# Reshaping a minibinder against a CheY-like receiver domain

The starting design was an 81-residue helical minibinder, modelled with its third helix lying along a CheY-like response regulator receiver domain from Bacteroidaceae.

Target sequence: MENKYLYIDDDNHENAVEKIDGFLSENLKIDTVQHSNSWEEQLKYIQNHSDDIDGLILDLKLDDCLNENKKRATFRGSTLAQEIRSRQKENLIKQMPIILFSANDKVKSSLEKAGIDIFDLFIDKGSVNVTTFNIYSKQLEALSESYKLIDQSAENG

Starting binder: GEEREEFLDVDRPIFKPIFDIMERYSPEDYDDIDDIVEEYAEMLISRYDSDDPERIEFLREGLKNILRNRFFRYLEEQRGQ

Predicted structure:
């Protein structure tokens, strides 16, 4: 079964794709996009694609790089994830895994303790290498499959 | 039965079955909660069409993590915060 994640990064497309290319597999695809200029546009994009994706991978800091329009994001990945969870509760966005993909160990550690109910997995960019790509790929596949199983069971009640 | 309380249910309906089971338990009964989460996860795994042990183990850990996290979030919301 194919699983498709949406990865949102503030870096240019080539650099962003390079960060996650090792996760791809026969069962796992990742669409990579640069952040939208505004909070509303970013949420609208995610909501409009919600039925076509099986999970989200978010960079913690989306405000470090300028996008194609020479603008920085006005929001962080952690704030975006919180709003997505709220919209999932309101049935506006499909329930799916949300993954934090971050290089900042100090901020990541704080969010891991406080954000346990927001993120399903925390991936340290510094821990990603030729040995760990396969493990993370299997975790990502398993998380999206897990949400699908939970959804199927609720329907069959 | 489409009532206002449906909008107040915490997550989408997909988590309602496990929440209904767990509503019979208090937060002080965490050992029982972990057993319930594991039992529900194993039921879901039994419906999964795979006999690859490695794939099933990743799935088990993912399911247990998702269900446990959603239950704790549910408890927090029941406390009114």
């Amino acid at each position: 079964m194919e699983n498709k994640y949406l990865y949102i990064d503030d870096d240019n497309h080539e650099n962003a794709v390079e960060k996650i290319d090792g996760f791809l597999s026969e069962n796992l695809k990742i669409d990579t996009v640069q952040h939208s200029n505004s909070w509303e546009e970013q949420l609208k994009y995610i909501q409009n694609h919600s039925d076509d994706i099986d999970g989200l991978i978010l960079d913690l800091k989306l405000d470090d790089c300028l996008n194609e329009n020479k603008k920085r994001a006005t929001f962080r990945g952690s704030t975006l994830a919180q709003e997505i969870r709220s919209r999932q509760k309101e049935n506006l966005i499909k329930q799916m895994p949300i993954i934090l993909f971050s290089a900042n160990d100090k901020v990541k550690s704080s969010l891991e303790k406080a954000g346990i109910d927001i993120f399903d997995l925390f991936i340290d960019k510094g821990s990603v290498n030729v040995t760990t790509f396969n493990i993370y790929s299997k975790q990502l596949e398993a998380l999206s499959e897990s949400y699908k199983l939970i959804d199927q069971s609720a329907e069959n009640g | 039965g489409e009532e206002r309380e449906e909008f107040l249910d915490v997550d989408r309906p997909i988590f309602k079955p496990i929440f209904d089971i767990m509503e019979r338990y208090s937060p002080e009964d965490y050992d029982d909660i972990d057993d319930i989460v594991e039992e529900y996860a194993e039921m879901l795994i039994s419906r999964y069409d795979s006999d690859d042990p490695e794939r099933i183990e990743f799935l088990r850990e993912g399911l247990k993590n998702i269900l446990r996290n959603r239950f704790f979030r549910y408890l927090e919301e029941q406390r009114g915060q």

The binder's Phe58, Leu59, Leu63 and Ile66 rested on the target's helical stretch from Ile135 to Ala154, flanked by salt bridges to Lys138, Glu141 and Lys89. Below, residues numbered above 81 are the target's, and the rest are the binder's unless stated.

All structures and binding changes were computed rather than measured, reflecting how a model judged each variant's predicted interface. Each mutant was built on and compared with the best design so far, called the template.

## The first helix and its neighbors

Phe15→Leu changed a ring that packed against Ile150. The mutant came out behind in the prediction. Leu15 made no lasting contact, and neighboring Ile14 and Pro17 lost contacts too, suggesting that the larger ring helped seat this segment.

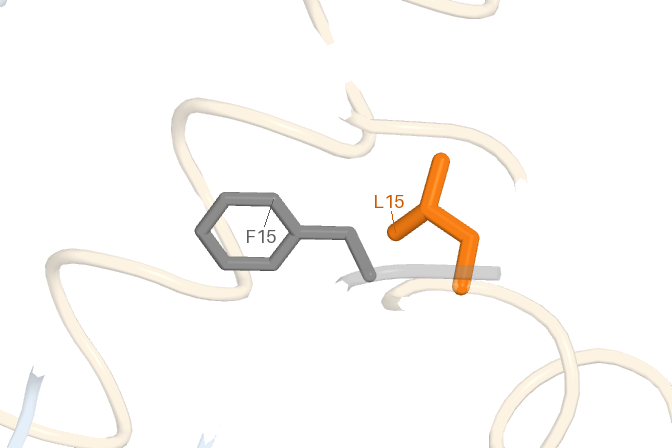
Phe15→Leu, old binder overlaid on the new pose, with the old side chain gray, the new one orange and no target residue (otherwise blue) close enough to draw. Dashes in these pictures mark polar contacts in a single prediction; some don't hold up in repeat predictions, and the text doesn't count them.

Ile14→Ser altered a loop residue lying against Gln95, Ile150 and Asp151. The calculation disfavored it. Serine only grazed Asn91 and Asp151, and was probably too small and polar to cover Ile150.

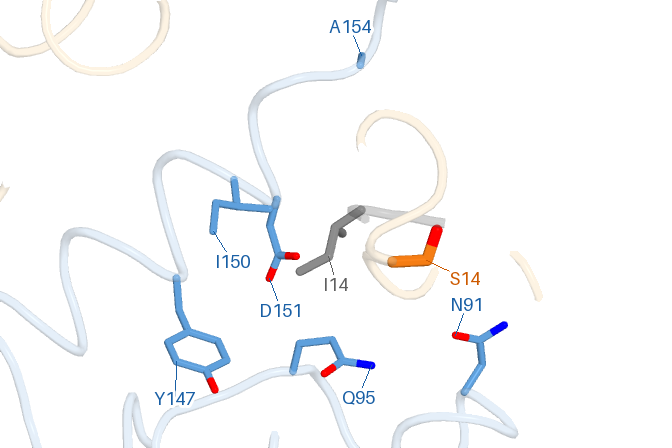
Ile14→Ser with the target's Asn91, Gln95, Ile150 and Asp151.

## The second and third helices

Tyr30→Glu replaced a second-helix residue with no stable target contact. This mutant came out ahead in the prediction and became the template. Glu30 did not engage the target either. Arg73 no longer sat near the like-charged Lys89, but the contacts offered no direct explanation for the gain.

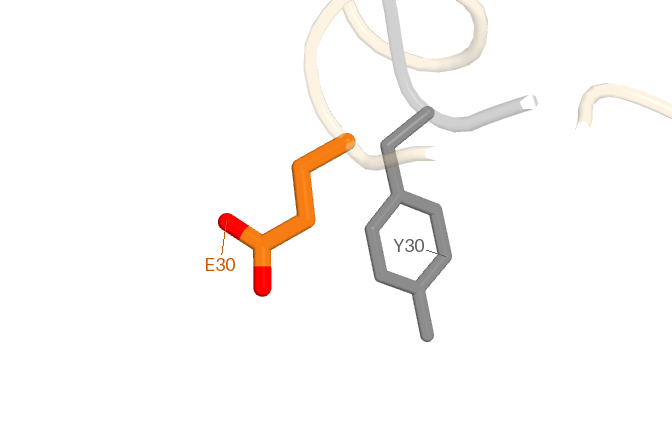
Tyr30→Glu, with no target residue near enough to draw.

Leu59→Ala shortened a side chain that packed on Glu145, Ser146 and Leu149. It fell far behind in the prediction. Ala59 made only a backbone hydrogen bond to Ser146, the pose shifted, and Phe15 left Ile150. Leucine's bulk likely anchored the third helix.

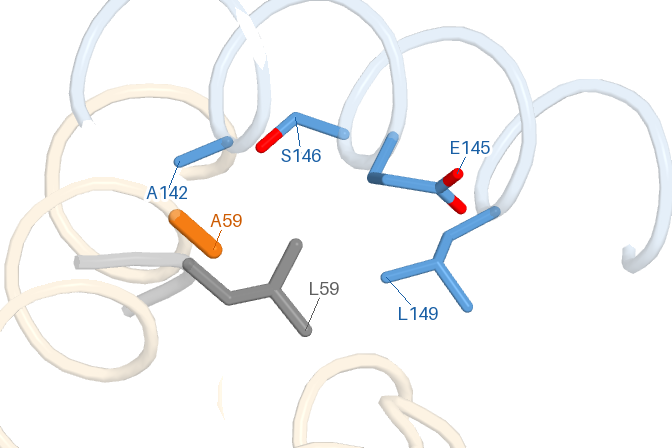
Leu59→Ala with the target's Ala142, Glu145, Ser146 and Leu149.

In Pro13→Tyr + Leu67→Gly + Glu77→Ile, the proline had brushed Ala154, the leucine had packed on Ile150, and the glutamate had paired with Lys89. The calculation strongly disfavored the combination. Tyr13 packed on Ala154 and hydrogen-bonded to its backbone, but positions 67 and 77 lost their partners. Those losses, or glycine's tendency to loosen helices, may have outweighed the new contact.

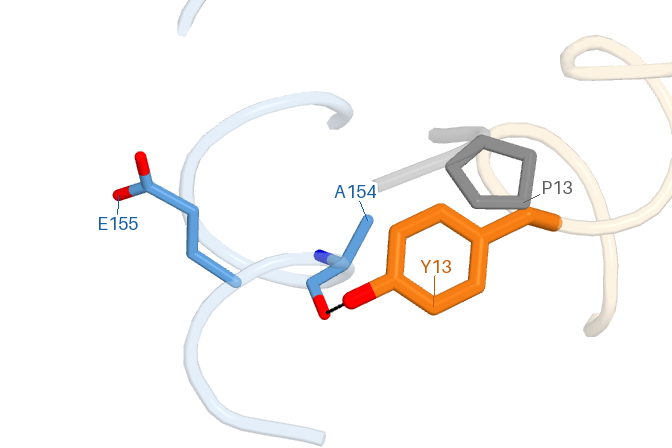
Pro13→Tyr with the target's Ala154 and Glu155.

Glu38→Ala + Gly62→Ala + Arg73→Lys involved a glutamate without a steady partner, a glycine just reaching Leu143 and Ser146, and an arginine skimming Arg85 and Asp117. The calculation favored this mutant, and all three substitutions entered the template. Ala62 packed on Ala142 and Leu143, Lys73 settled against Asp117, and Ala38 made no steady contact. Alanine at 62 may have filled a small gap and steadied the helix, though no substitution was tested alone.

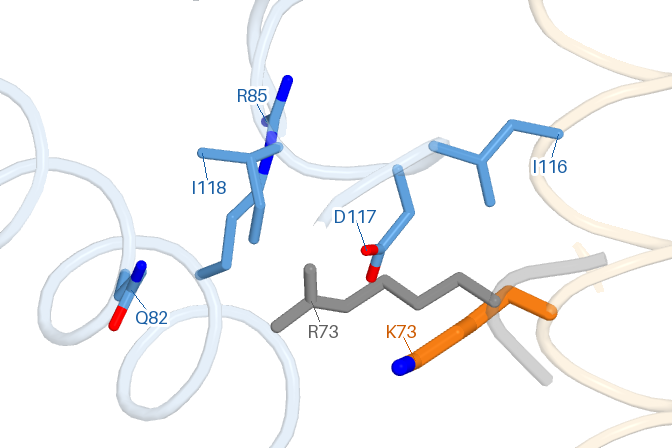
Arg73→Lys with the target's Arg85, Ile116 and Asp117.

## The opening loop and the central face

Glu5→Tyr + Val10→Ile + Leu67→Asp changed a residue with no regular contact, one whose backbone hydrogen-bonded to Asn91, and the leucine on Ile150. The prediction put it well behind. None of the new residues held a target contact, and the Arg47–Ser153 and Arg70–Gln95 hydrogen bonds disappeared. Placing a charge beside hydrophobic Ile150 was a plausible cause, although not an isolated one.

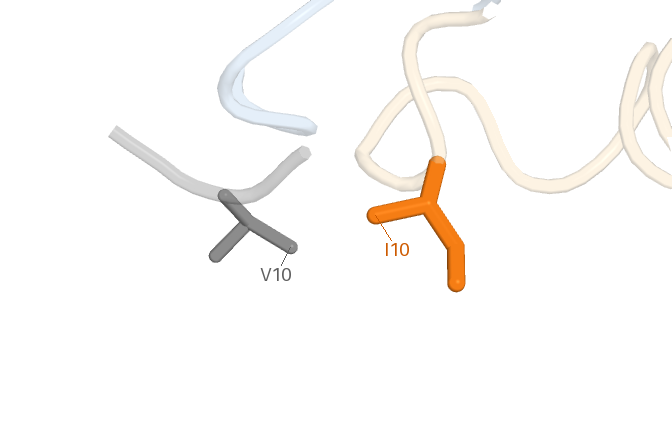
Val10→Ile, old binder overlaid on the new pose, with no target residue in drawing range.

Before Arg12→Ile + Tyr48→Thr + Ala62→Glu, the arginine had no steady partner in the template, the tyrosine lay on Glu145 and Leu149, and the alanine on Ala142 and Leu143. This set was heavily disfavored by the calculation. The binder adopted a different pose, with Ile12 on Asp117 and Ile118, Glu62 on Lys138 and Ala142, and Thr48 scarcely reaching Leu149. Glutamate may not have fitted the alanine's tight space, while threonine offered less surface than tyrosine.

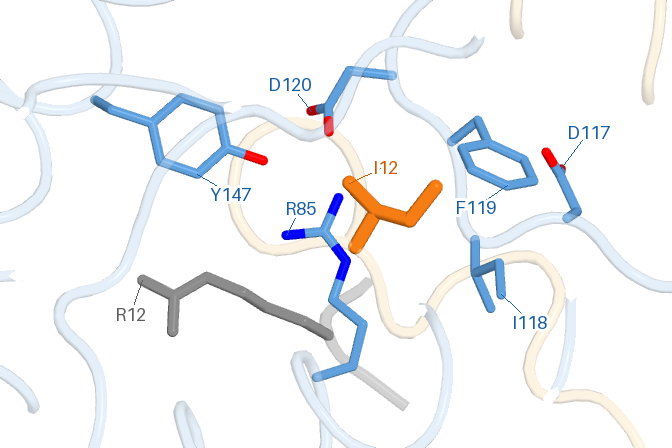
Arg12→Ile, old binder overlaid on the new pose, with the target's Asp117, Ile118 and Asp120.

Ile14→Lys + Pro17→Val + Ile66→Val altered the residues covering, respectively, Gln95, Ile150 and Asp151; Ala154; and Leu143 and Tyr147. The mutant trailed the template in the prediction. Lys14 hydrogen-bonded to Asn91 instead, Val17 only brushed Ser153, and Val66 touched Tyr147 and Ile150 but not Leu143. A new Arg70–Asp151 salt bridge apparently could not offset the lost packing.

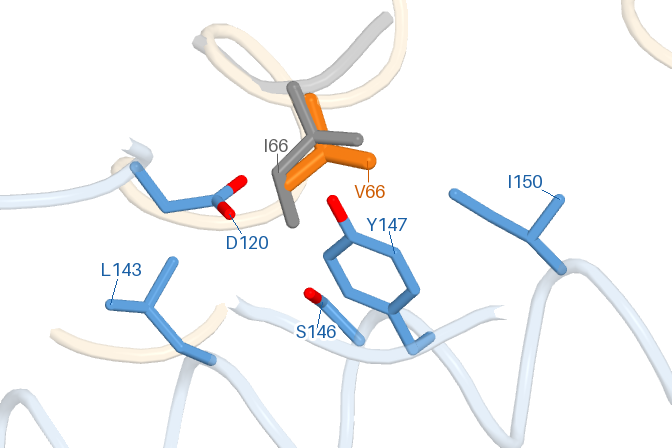
Ile66→Val with the target's Leu143, Tyr147 and Ile150.

Leu67→Phe enlarged a side chain resting on Ile150. The calculation disfavored the change. Phe67 still packed there, and Ile66 joined it, so the contacts did not explain the decline. The rigid ring may have fitted less comfortably.

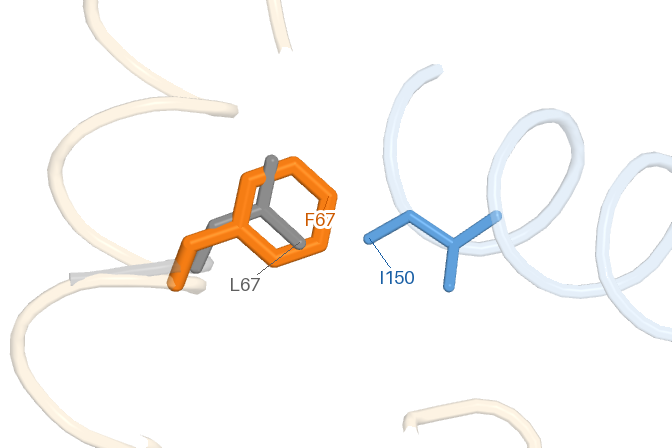
Leu67→Phe with the target's Ile150.

## The rim near Asn91

Val10→Arg replaced the residue whose backbone bonded to Asn91. The prediction was about level with the template, which was retained. Arg10 only grazed Asn91, suggesting that the hydrogen bond mattered little.

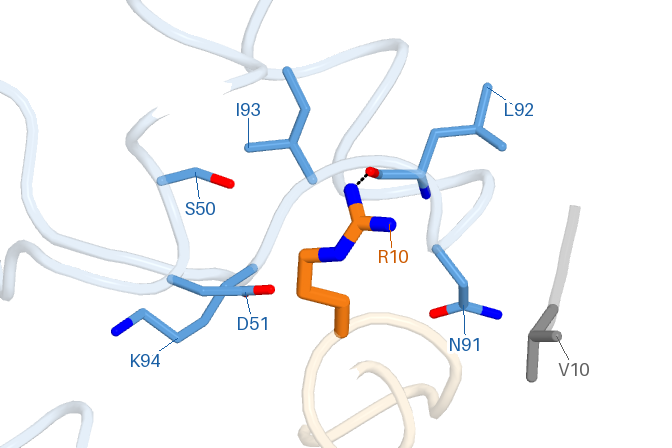
Val10→Arg, old binder overlaid on the new pose, with the target's Asn91, Leu92 and Lys94.

Asp9→Ala removed a loop charge that had no consistent target partner. The calculation showed no real preference. Ala9 also lacked a partner, as expected for a position outside the interface.

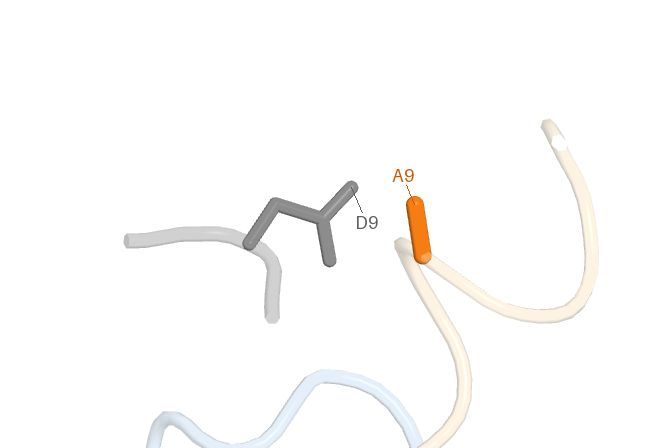
Asp9→Ala, old binder overlaid on the new pose, with no target residue close enough to show.

Leu8→Glu added a charge at another loop position without steady contact. The mutant roughly tied with the template in the prediction. Glu8 engaged nothing on the target, so its charge probably had little to act on.

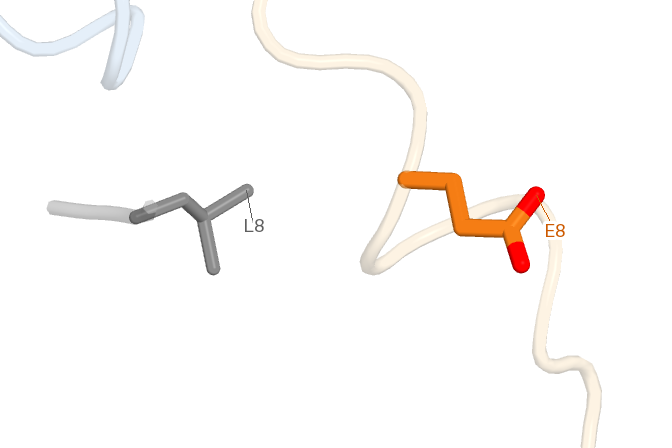
Leu8→Glu, old binder overlaid on the new pose, with no target residue near enough to appear.

## Around Ile150 and Gln95

Ile14→Val + Leu63→Gln + Arg70→Ile changed the isoleucine on Gln95, Ile150 and Asp151, the leucine on Ser146 and Ile150, and an arginine that hydrogen-bonded to Gln95 and Tyr147 despite lying near Arg85. It came out far behind in the prediction. The pose shifted, Val14 kept only Ile150, and Ile70 had no steady contact. Gln63 hydrogen-bonded to Ser146 but left Ile150, so its new bonds seemingly could not repay the combined losses.

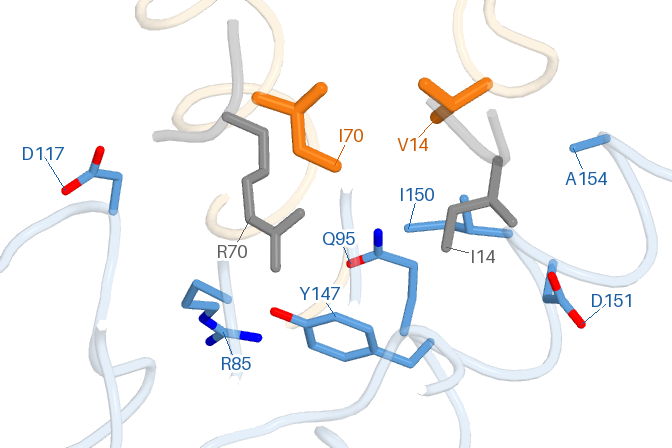
Ile14→Val and Arg70→Ile with the target's Arg85, Gln95, Tyr147 and Ile150.

Val10→His altered the residue whose backbone reached Asn91. The calculation neither favored nor disfavored it appreciably. His10 had no lasting contact, again suggesting that this link was dispensable.

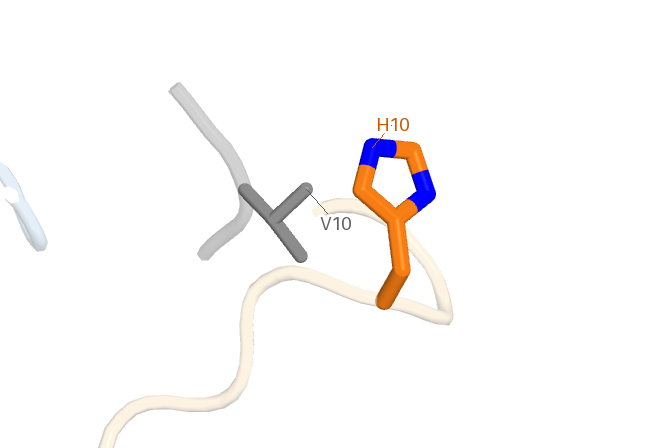
Val10→His, old binder overlaid on the new pose, with no target residue within drawing distance.

Val10→His + Phe15→Leu + Arg70→Ser changed the residues contacting, in turn, Asn91, Ile150, and the Gln95 and Tyr147 pair. The prediction placed this mutant behind. In a shifted pose, His10 grazed Gln82, Leu15 packed on Gln95 and Ile150, and Ser70 lost the arginine's hydrogen bonds. Since His10 alone had been neutral and Leu15 alone disfavored, the decline could not be pinned on Ser70.

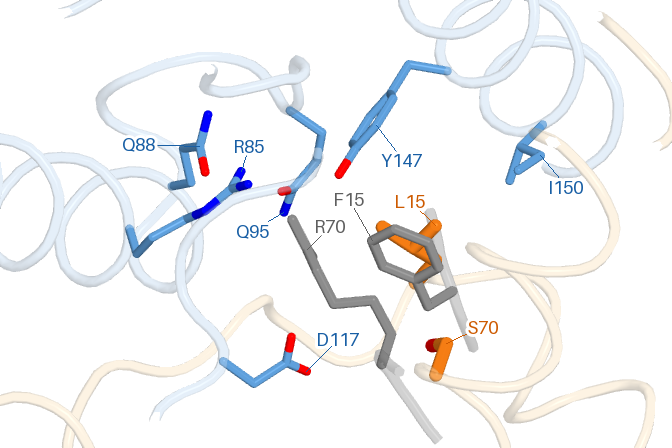
Arg70→Ser and Phe15→Leu with the target's Gln95, Tyr147 and Ile150.

Glu5→Leu + Phe15→Leu + Leu63→Ala replaced a glutamate lacking steady contact, the ring on Ile150, and the leucine spanning Ser146 and Ile150. The calculation disfavored it by a wide margin. The pose moved, neither new leucine held a contact, and Ala63 hardly reached its former partners. Ile14 also left Ile150, so uncovering that residue from several sides was a likely cause.

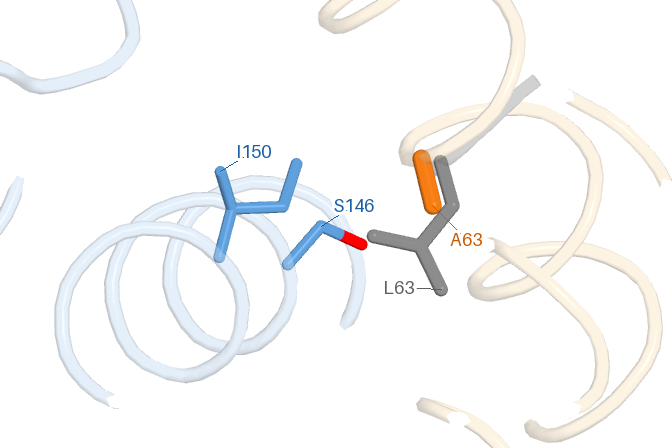
Leu63→Ala with the target's Ser146 and Ile150.

## What the target wants from a binder

The best design carried Tyr30→Glu + Glu38→Ala + Gly62→Ala + Arg73→Lys. It came out far ahead of the start in the prediction, with a confidently modelled interface.

Final binder: GEEREEFLDVDRPIFKPIFDIMERYSPEDEDDIDDIVAEYAEMLISRYDSDDPERIEFLREALKNILRNRFFKYLEEQRGQ

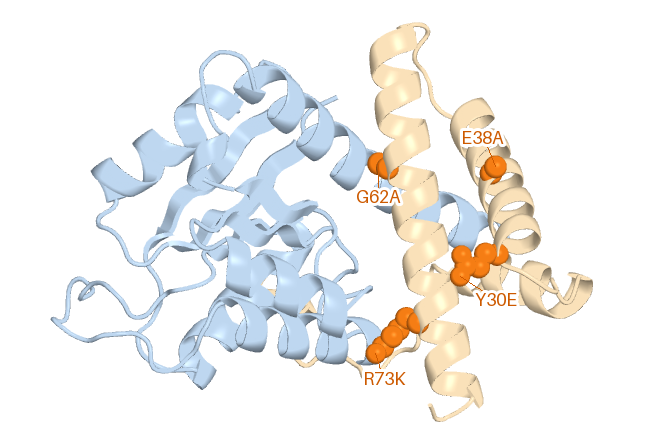
The final complex, with the target pale blue, the binder pale orange and the side chains that differ from the start as orange spheres.

The predictions favored close hydrophobic cover of the target's helix around Leu143, Leu149 and Ile150. Single substitutions supported leucine at binder position 59, isoleucine at 14, phenylalanine at 15, and leucine over phenylalanine at 67. Combined substitutions gave less certain support to Leu63, Ile66, Tyr48 and a small alanine at 62.

Around this core, the favored design kept Arg70 hydrogen-bonded to Gln95 and Tyr147, Lys73 against Asp117, and salt bridges from Glu54, Arg55 and Glu77 to Lys138, Glu141 and Lys89. Positions 8 to 10 tolerated the single changes tried, and glutamate was favored at 30 without touching the target. The predictions argued against shrinking the hydrophobic anchors or replacing them with polar or charged residues, even where doing so created a new hydrogen bond.